# A minibinder in the substrate cleft of adenylate kinase

The binder covered the substrate cleft of a bacterial adenylate kinase. One wall offered a hydrophobic patch bordered by charged residues, the other an arginine-bearing helix, and between them lay a glycine-rich loop.

Target sequence: MRRLLFIGPPGAGKGTQAALVASRLQIPHISTGEMFRFHVSSGTDLGQQVDALLEAGTYVPDELTVAMLAERLQEPDTASGFILDGFPRTANQVAALDELLGDGLDRVVLFDVKEDALVDRMLARGRVDDTEDTIRRRFRIYEEETAPLLDIYKSRGLVVEVDGLGEIDEVTDLVLEALNR

Starting binder, 72 residues: MVEEIIKLIEEKGFELEASGKYFYFFKNKDGDIAFILLLREGKILYRIIKLEKIKDYDKLLDFLIIYFGDDD

Modelled complex:
Amino acid sequence: MRRLLFIGPPGAGKGTQAALVASRLQIPHISTGEMFRFHVSSGTDLGQQVDALLEAGTYVPDELTVAMLAERLQEPDTASGFILDGFPRTANQVAALDELLGDGLDRVVLFDVKEDALVDRMLARGRVDDTEDTIRRRFRIYEEETAPLLDIYKSRGLVVEVDGLGEIDEVTDLVLEALNR
Amino acid sequence: MVEEIIKLIEEKGFELEASGKYFYFFKNKDGDIAFILLLREGKILYRIIKLEKIKDYDKLLDFLIIYFGDDD
Repeated sequence: MRRLLFIGPPGAGKGTQAALVASRLQIPHISTGEMFRFHVSSGTDLGQQVDALLEAGTYVPDELTVAMLAERLQEPDTASGFILDGFPRTANQVAALDELLGDGLDRVVLFDVKEDALVDRMLARGRVDDTEDTIRRRFRIYEEETAPLLDIYKSRGLVVEVDGLGEIDEVTDLVLEALNR
Repeated sequence: MVEEIIKLIEEKGFELEASGKYFYFFKNKDGDIAFILLLREGKILYRIIKLEKIKDYDKLLDFLIIYFGDDD
């Protein structure tokens, strides 16, 4: 069973790598961003709750994020494992994930890439949404919410670090090698 | 089509505050109204919100950036 979490700063390629590694391991890539967008676009009961909160100008509480994930983890394709991307992001969410899984995660893959390299990379790709202010806000979000979780997972001995700079296939092979230890 | 909608919003006096692959967040010049576009496959969803109704502006914006911004 491979219950994996991918963590890294914005632009590190963690979502790309999660999809490629998930395909190689024949397990699903579970992205909370994709789940939110699916539920909102499909108008599911959970999507309608998210919509109502956004229309009221409020943030989405952890309970809804956990409910979406719990529903997803009941699907048969997750029985052999999965790769999480985008959850958990807080200590409360770590506790909620532990409760959902019982035995917890098997590994946390940390994509170790320096901020300066990522800022240059994100600006160079030329997307309309890649203004410097937006990019810096994304790094601040990562530092404030995600990086502290690494202390929790490191204390459990679950973290493997992978150099995220390089060709896509080379990074995929590094991830797979790290997971086989 | 999204480009035409963005132009109309800007002509009405809104300024882009933040955006991502699946969202655009605007505020008007008076700073009391937000206009939010959410993009989904083949559809554009919008919200108009008075800023005084937003409980935590930074958390709302961070939520959009995280889940609708597509930060690979």

The binder's second helix ran along the cleft, setting F63 against target F36, L54 and V60 and pairing D58 and D62 with target R137. Its sheet met the rim, and its terminal D72 reached the glycine-rich loop. All structures and binding outcomes here were computed, and none was measured in an experiment.

## Round 1: K21E+D70L

The double mutation K21E+D70L ranked worse than the starting design. Both binder loop residues had only grazed the target near R127. The variant could not be placed reliably, so its contacts offered no explanation.

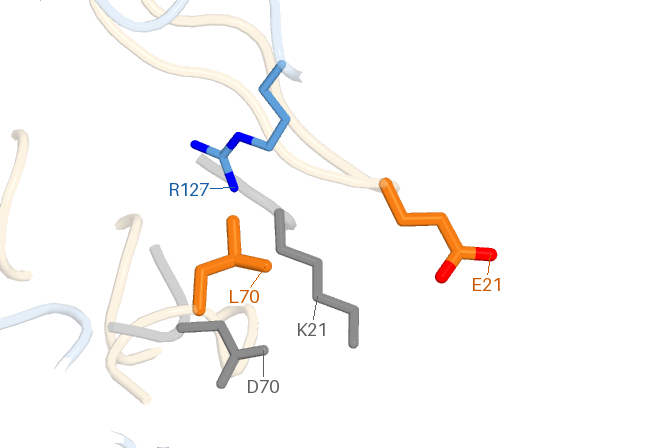
K21E+D70L near target R127, with old side chains in gray, new ones in orange and target residues in blue. These views use one predicted model apiece and draw its polar contacts as dashes; the text follows the consensus of the predictions, so the two can differ.

## Round 2: Y22D

Y22D, in a binder loop, was predicted to be harmful. The tyrosine had rested against target R37, and with aspartate no dependable binding position emerged.

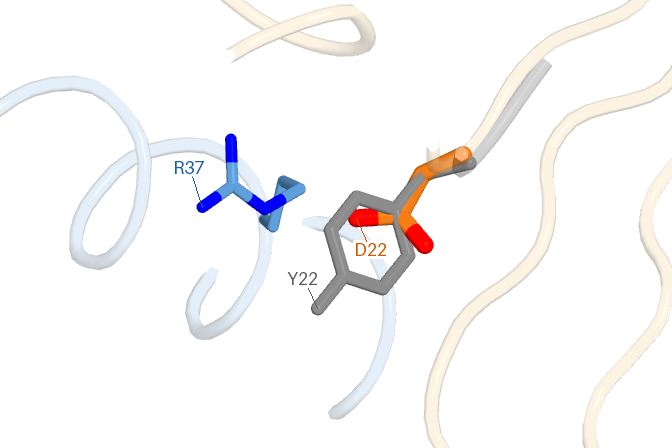
Y22D beside target R37.

## Round 3: Y22E

Y22E also ranked below the start, again with an uncertain placement. Neither acid made up for the ring, suggesting that target R37 was better served here by a broad packing surface than by an opposite charge.

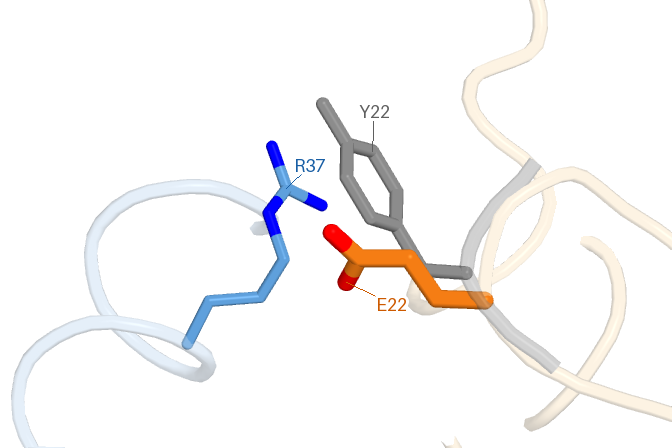
Y22E beside target R37.

## Round 4: Y67D

With Y67D, in the second helix, the modelled interaction became much stronger. Tyrosine had lain against target T32, G33 and F36. Aspartate kept the F36 contact and formed a salt bridge with target R89, probably supplying a charge partner that this part of the cleft had lacked. Binder S19 also gained backbone hydrogen bonds to target T131. This became the running best.

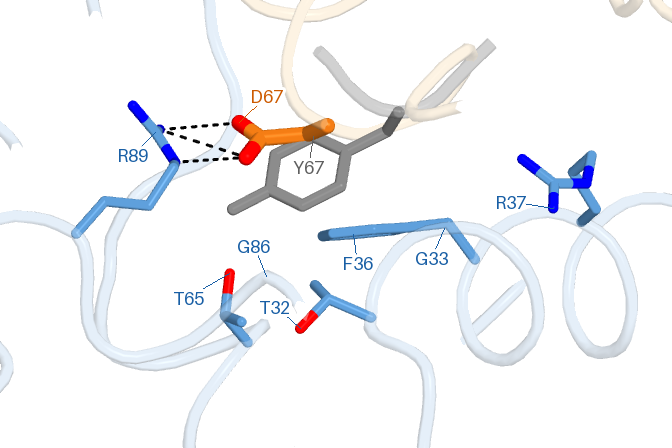
Y67D among target T32, G33, F36, R37 and R89.

## Round 5: R40Y

R40Y, on the third strand, ranked far worse than the running best. Arginine had formed a salt bridge with target E34 and touched R37, F38 and S41, whereas tyrosine met only R37 and V40. The bonds from binder S19 to target T131 disappeared too.

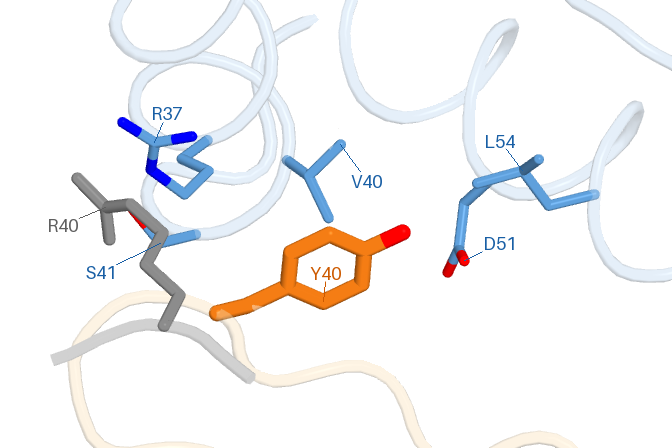
R40Y near target R37, V40 and S41, with the old binder overlaid on the new pose.

## Round 6: R40Y+R47Y

Together, R40Y+R47Y ranked better, and both were carried forward. On the fourth strand, Y47 replaced a salt bridge to target D51 with a hydrogen bond and lay across D51, L54 and E55. Binder Y40 touched target R37 and S41. Given round 5, R47Y evidently made the difference, perhaps by combining polar and hydrophobic contact, although it was never tried alone.

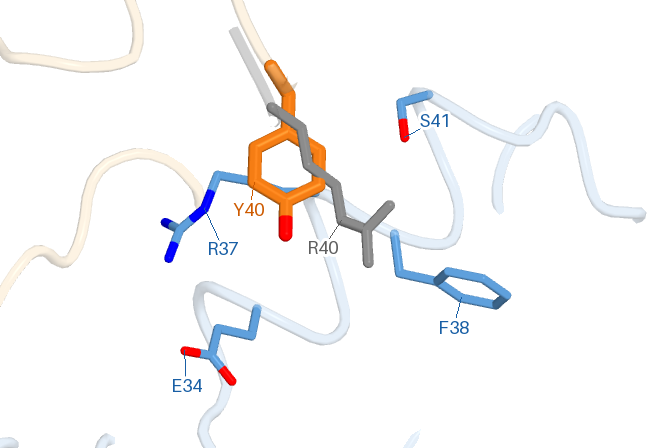
R40Y among target E34, R37, F38 and S41.

## Round 7: Y57P

Y57P made the modelled interaction much weaker. Neither residue held a steady target contact, but the binder shifted. Proline may have distorted the beginning of the second helix.

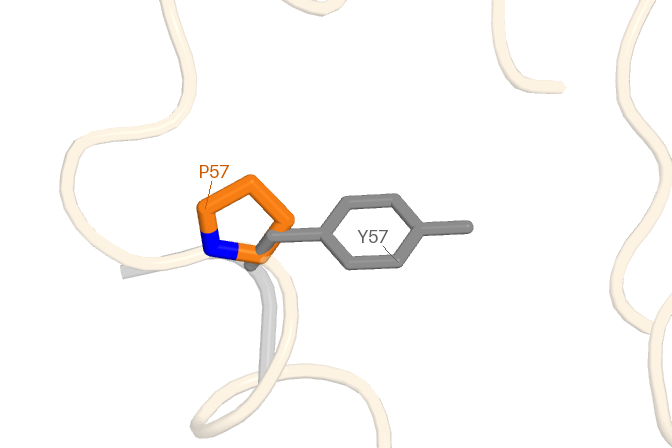
Y57P, with no target residue near enough to show.

## Round 8: F35I

F35I, on the third strand, was predicted to be very harmful. This position had no lasting target contact before or after, yet binder S19 lost its bonds to target T131. The phenylalanine may have supported the binder's own fold.

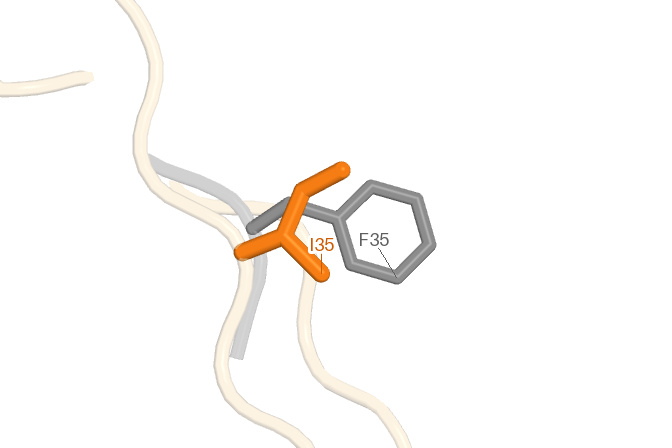
F35I, with no target residue within drawing range.

## Round 9: K59I+D70E

The pair K59I+D70E ranked far worse. Isoleucine preserved the helix's contact with target Y59, but in the tail E70 lost the backbone hydrogen bond that D70 had made to target R37. Binder S19 also let go of target T131 and T134. Either mutation could have been responsible.

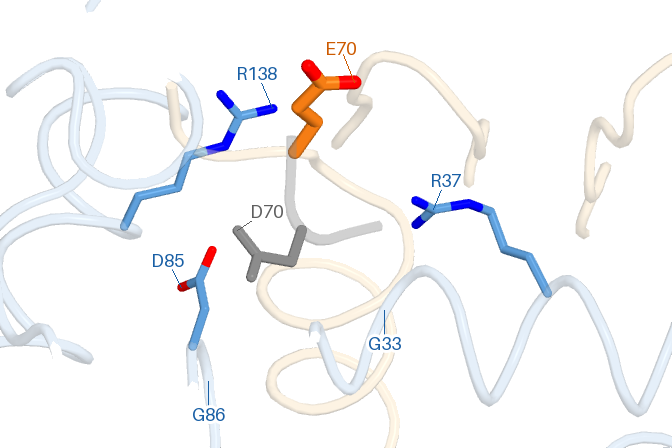
D70E with target G33, R37, D85, G86 and R138.

## Round 10: L8E+L45N

L8E+L45N strengthened the modelled interaction and became the running best. Position 8, in the first helix, made no steady target contact, while position 45, on the fourth strand, touched target V40 with either side chain. Both became more polar, but the contacts did not explain the gain.

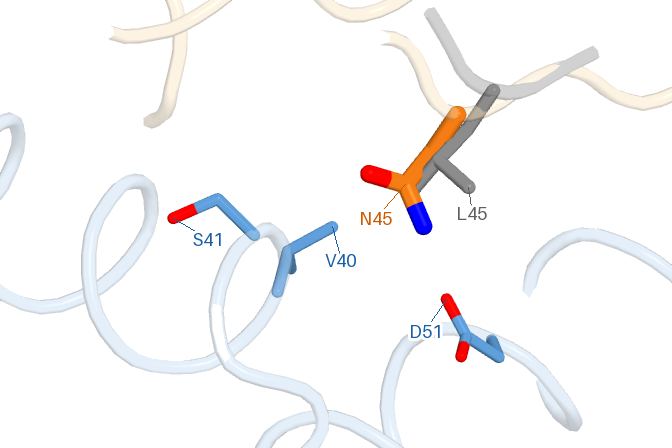
L45N near target V40, S41 and D51.

## Round 11: F23W+I54R

F23W+I54R ranked worse. On the second strand, F23 had leaned on target T134, and loop residue I54 had brushed target G57. Neither replacement held a contact, and binder S19 lost its bonds to target T131 and T134. The larger side chains may have fitted poorly.

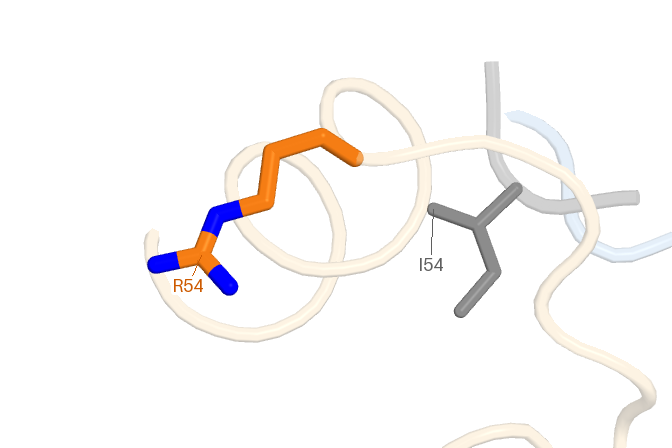
I54R, with the old binder overlaid on the new pose and no target residue close enough to draw.

## Round 12: Y22N+I66Y

With Y22N+I66Y, the modelled interaction weakened sharply. N22 still touched target R37. In the helix, Y66 kept target R89 but exchanged R138 and I141 for P10, so the ring may have been too large for the isoleucine's place. Removing binder Y22 could also have contributed.

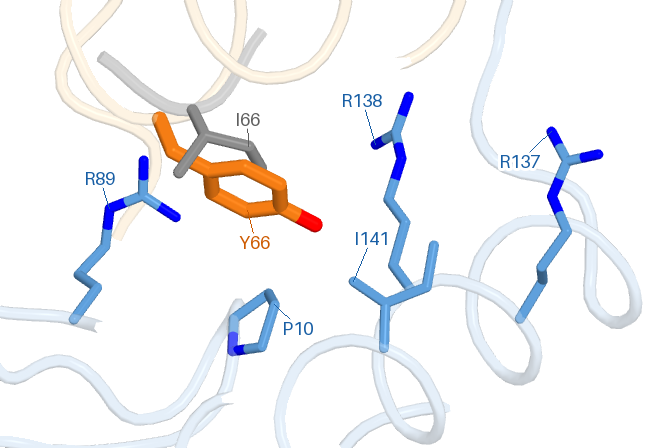
I66Y among target P10, R89, R137, R138 and I141.

## Round 13: Y22D+I54S

Y22D+I54S was predicted to be strongly harmful. D22 did form a salt bridge with target R37, and S54 a hydrogen bond to the backbone of target G57. However, binder S19 lost target T131 and binder F23 lost target T134. The new polar contacts apparently did not repay those losses.

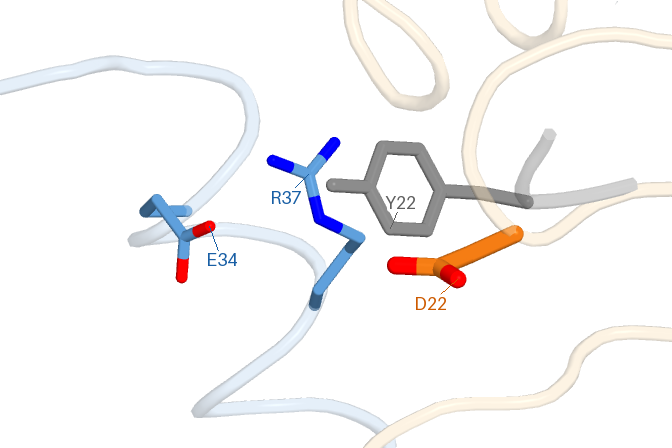
Y22D with target E34 and R37.

## Round 14: I65S+G69Y

The helix mutations I65S+G69Y ranked far worse. I65 had nestled against target T134, R137 and R138, and both original residues had made backbone hydrogen bonds to R138. Their replacements scarcely reached the target. Lost hydrophobic packing and added bulk at the helix end were both plausible causes.

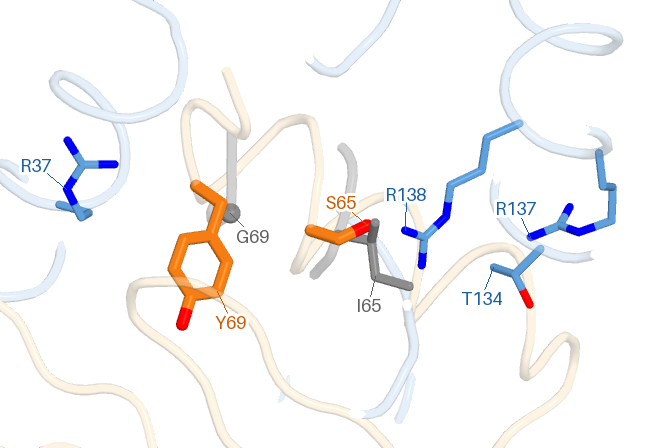
I65S+G69Y with target R37, T134, R137 and R138.

## Round 15: A18T

A18T, on the first strand, was predicted to be harmless, ranking about the same, and was not kept. Threonine added a hydrogen bond to target D133, perhaps offset by contacts lost at binder F23 and D72.

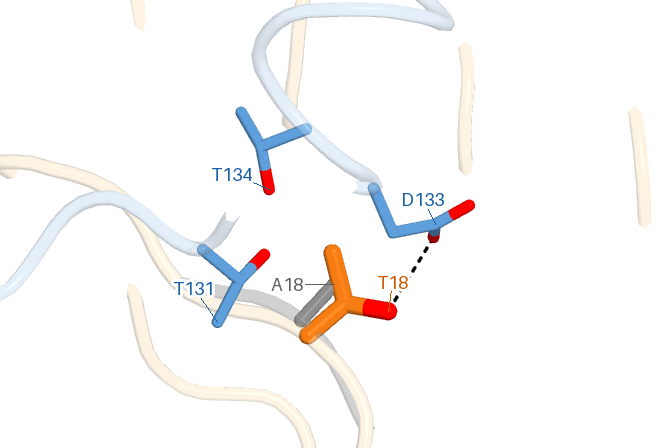
A18T beside target T131, D133 and T134.

## Round 16: N45S+D70N

N45S+D70N weakened the modelled interaction. The shorter serine lost contact with target V40, and the backbone hydrogen bond at binder position 70 moved from target R37 to R138. Removing the negative charge near target D85 brought no net benefit in this pairing.

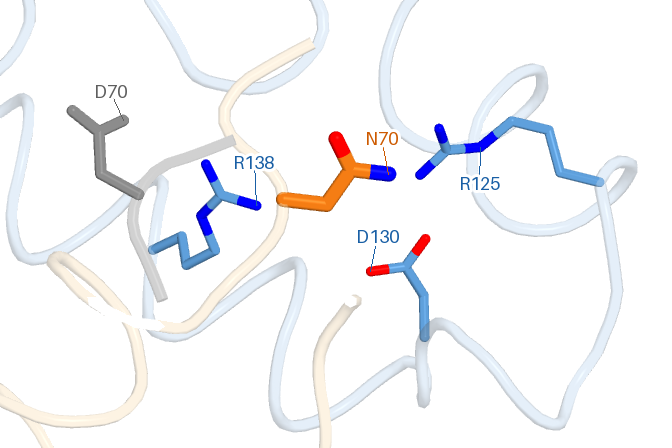
D70N near target R125, D130 and R138, with the old binder overlaid on the new pose.

## Round 17: Y22Q+Y47L

Y22Q+Y47L ranked far worse and yielded no trustworthy placement. It removed one ring from target R37 and another from target D51, L54 and E55. Earlier rounds suggested that both mattered, but their shares could not be separated.

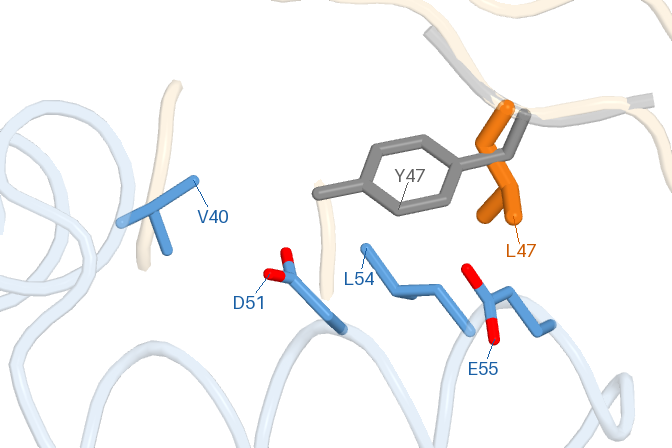
Y47L near target V40, D51, L54 and E55, with the variant overlaid on the earlier design's pose.

## Round 18: I65W

I65W left the modelled interaction much weaker. Tryptophan still touched target R137 and R138 but lost T134 and the backbone hydrogen bond to R138, while binder S19 traded target T131 and T134 for D129. Together with round 14, this suggested a site suited to a medium-sized hydrophobic side chain.

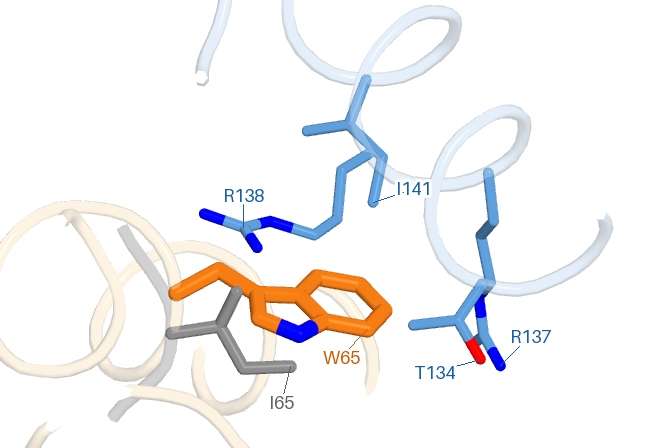
I65W against target T134, R137, R138 and I141.

## What this target wants from a binder

The best design came from round 10. It carried Y67D+R40Y+R47Y+L8E+L45N, ranked far better than the start and had a confidently predicted interface.

Final sequence: MVEEIIKEIEEKGFELEASGKYFYFFKNKDGDIAFILLLYEGKINYYIIKLEKIKDYDKLLDFLIIDFGDDD

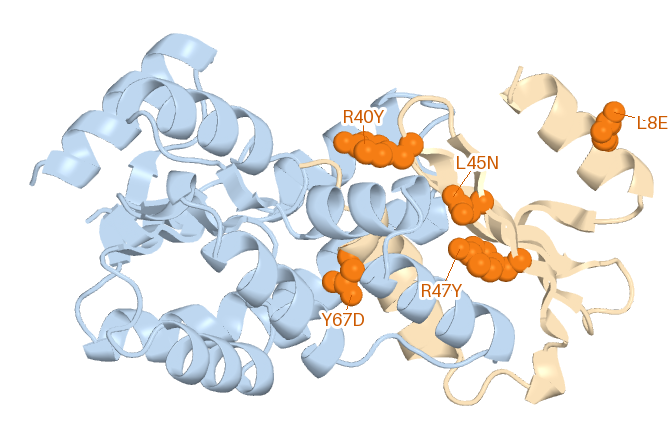
The final complex, with the target in pale blue, the binder in pale orange and side chains that differ from the start as orange spheres.

The predictions favored a helix with acids facing the cleft's arginines: binder D67 at target R89, and binder D58 and D62 at target R137. Hydrophobic residues lay between them, with binder F63 on target F36, V50, L54 and V60, and compact isoleucines at 65 and 66 beside target R138. Y67D was the only gain from a single mutation. Binder D58, D62 and F63 were never varied, so their roles rested on contacts alone.

At the rim, the models preferred tyrosine at binder 22, against target R37, and at 47, across target D51, L54 and E55. Tyrosine at 40 was favored only alongside Y47. Backbone hydrogen bonds held the edges, notably between binder S19 and target T131, a link lost in many lower-ranked variants.

The predictions argued against acids at binder 22, tryptophan at 65 and, less certainly, large rings at 66 or 69. They also disfavored proline at 57 and isoleucine at 35, although neither position held a steady contact with the target.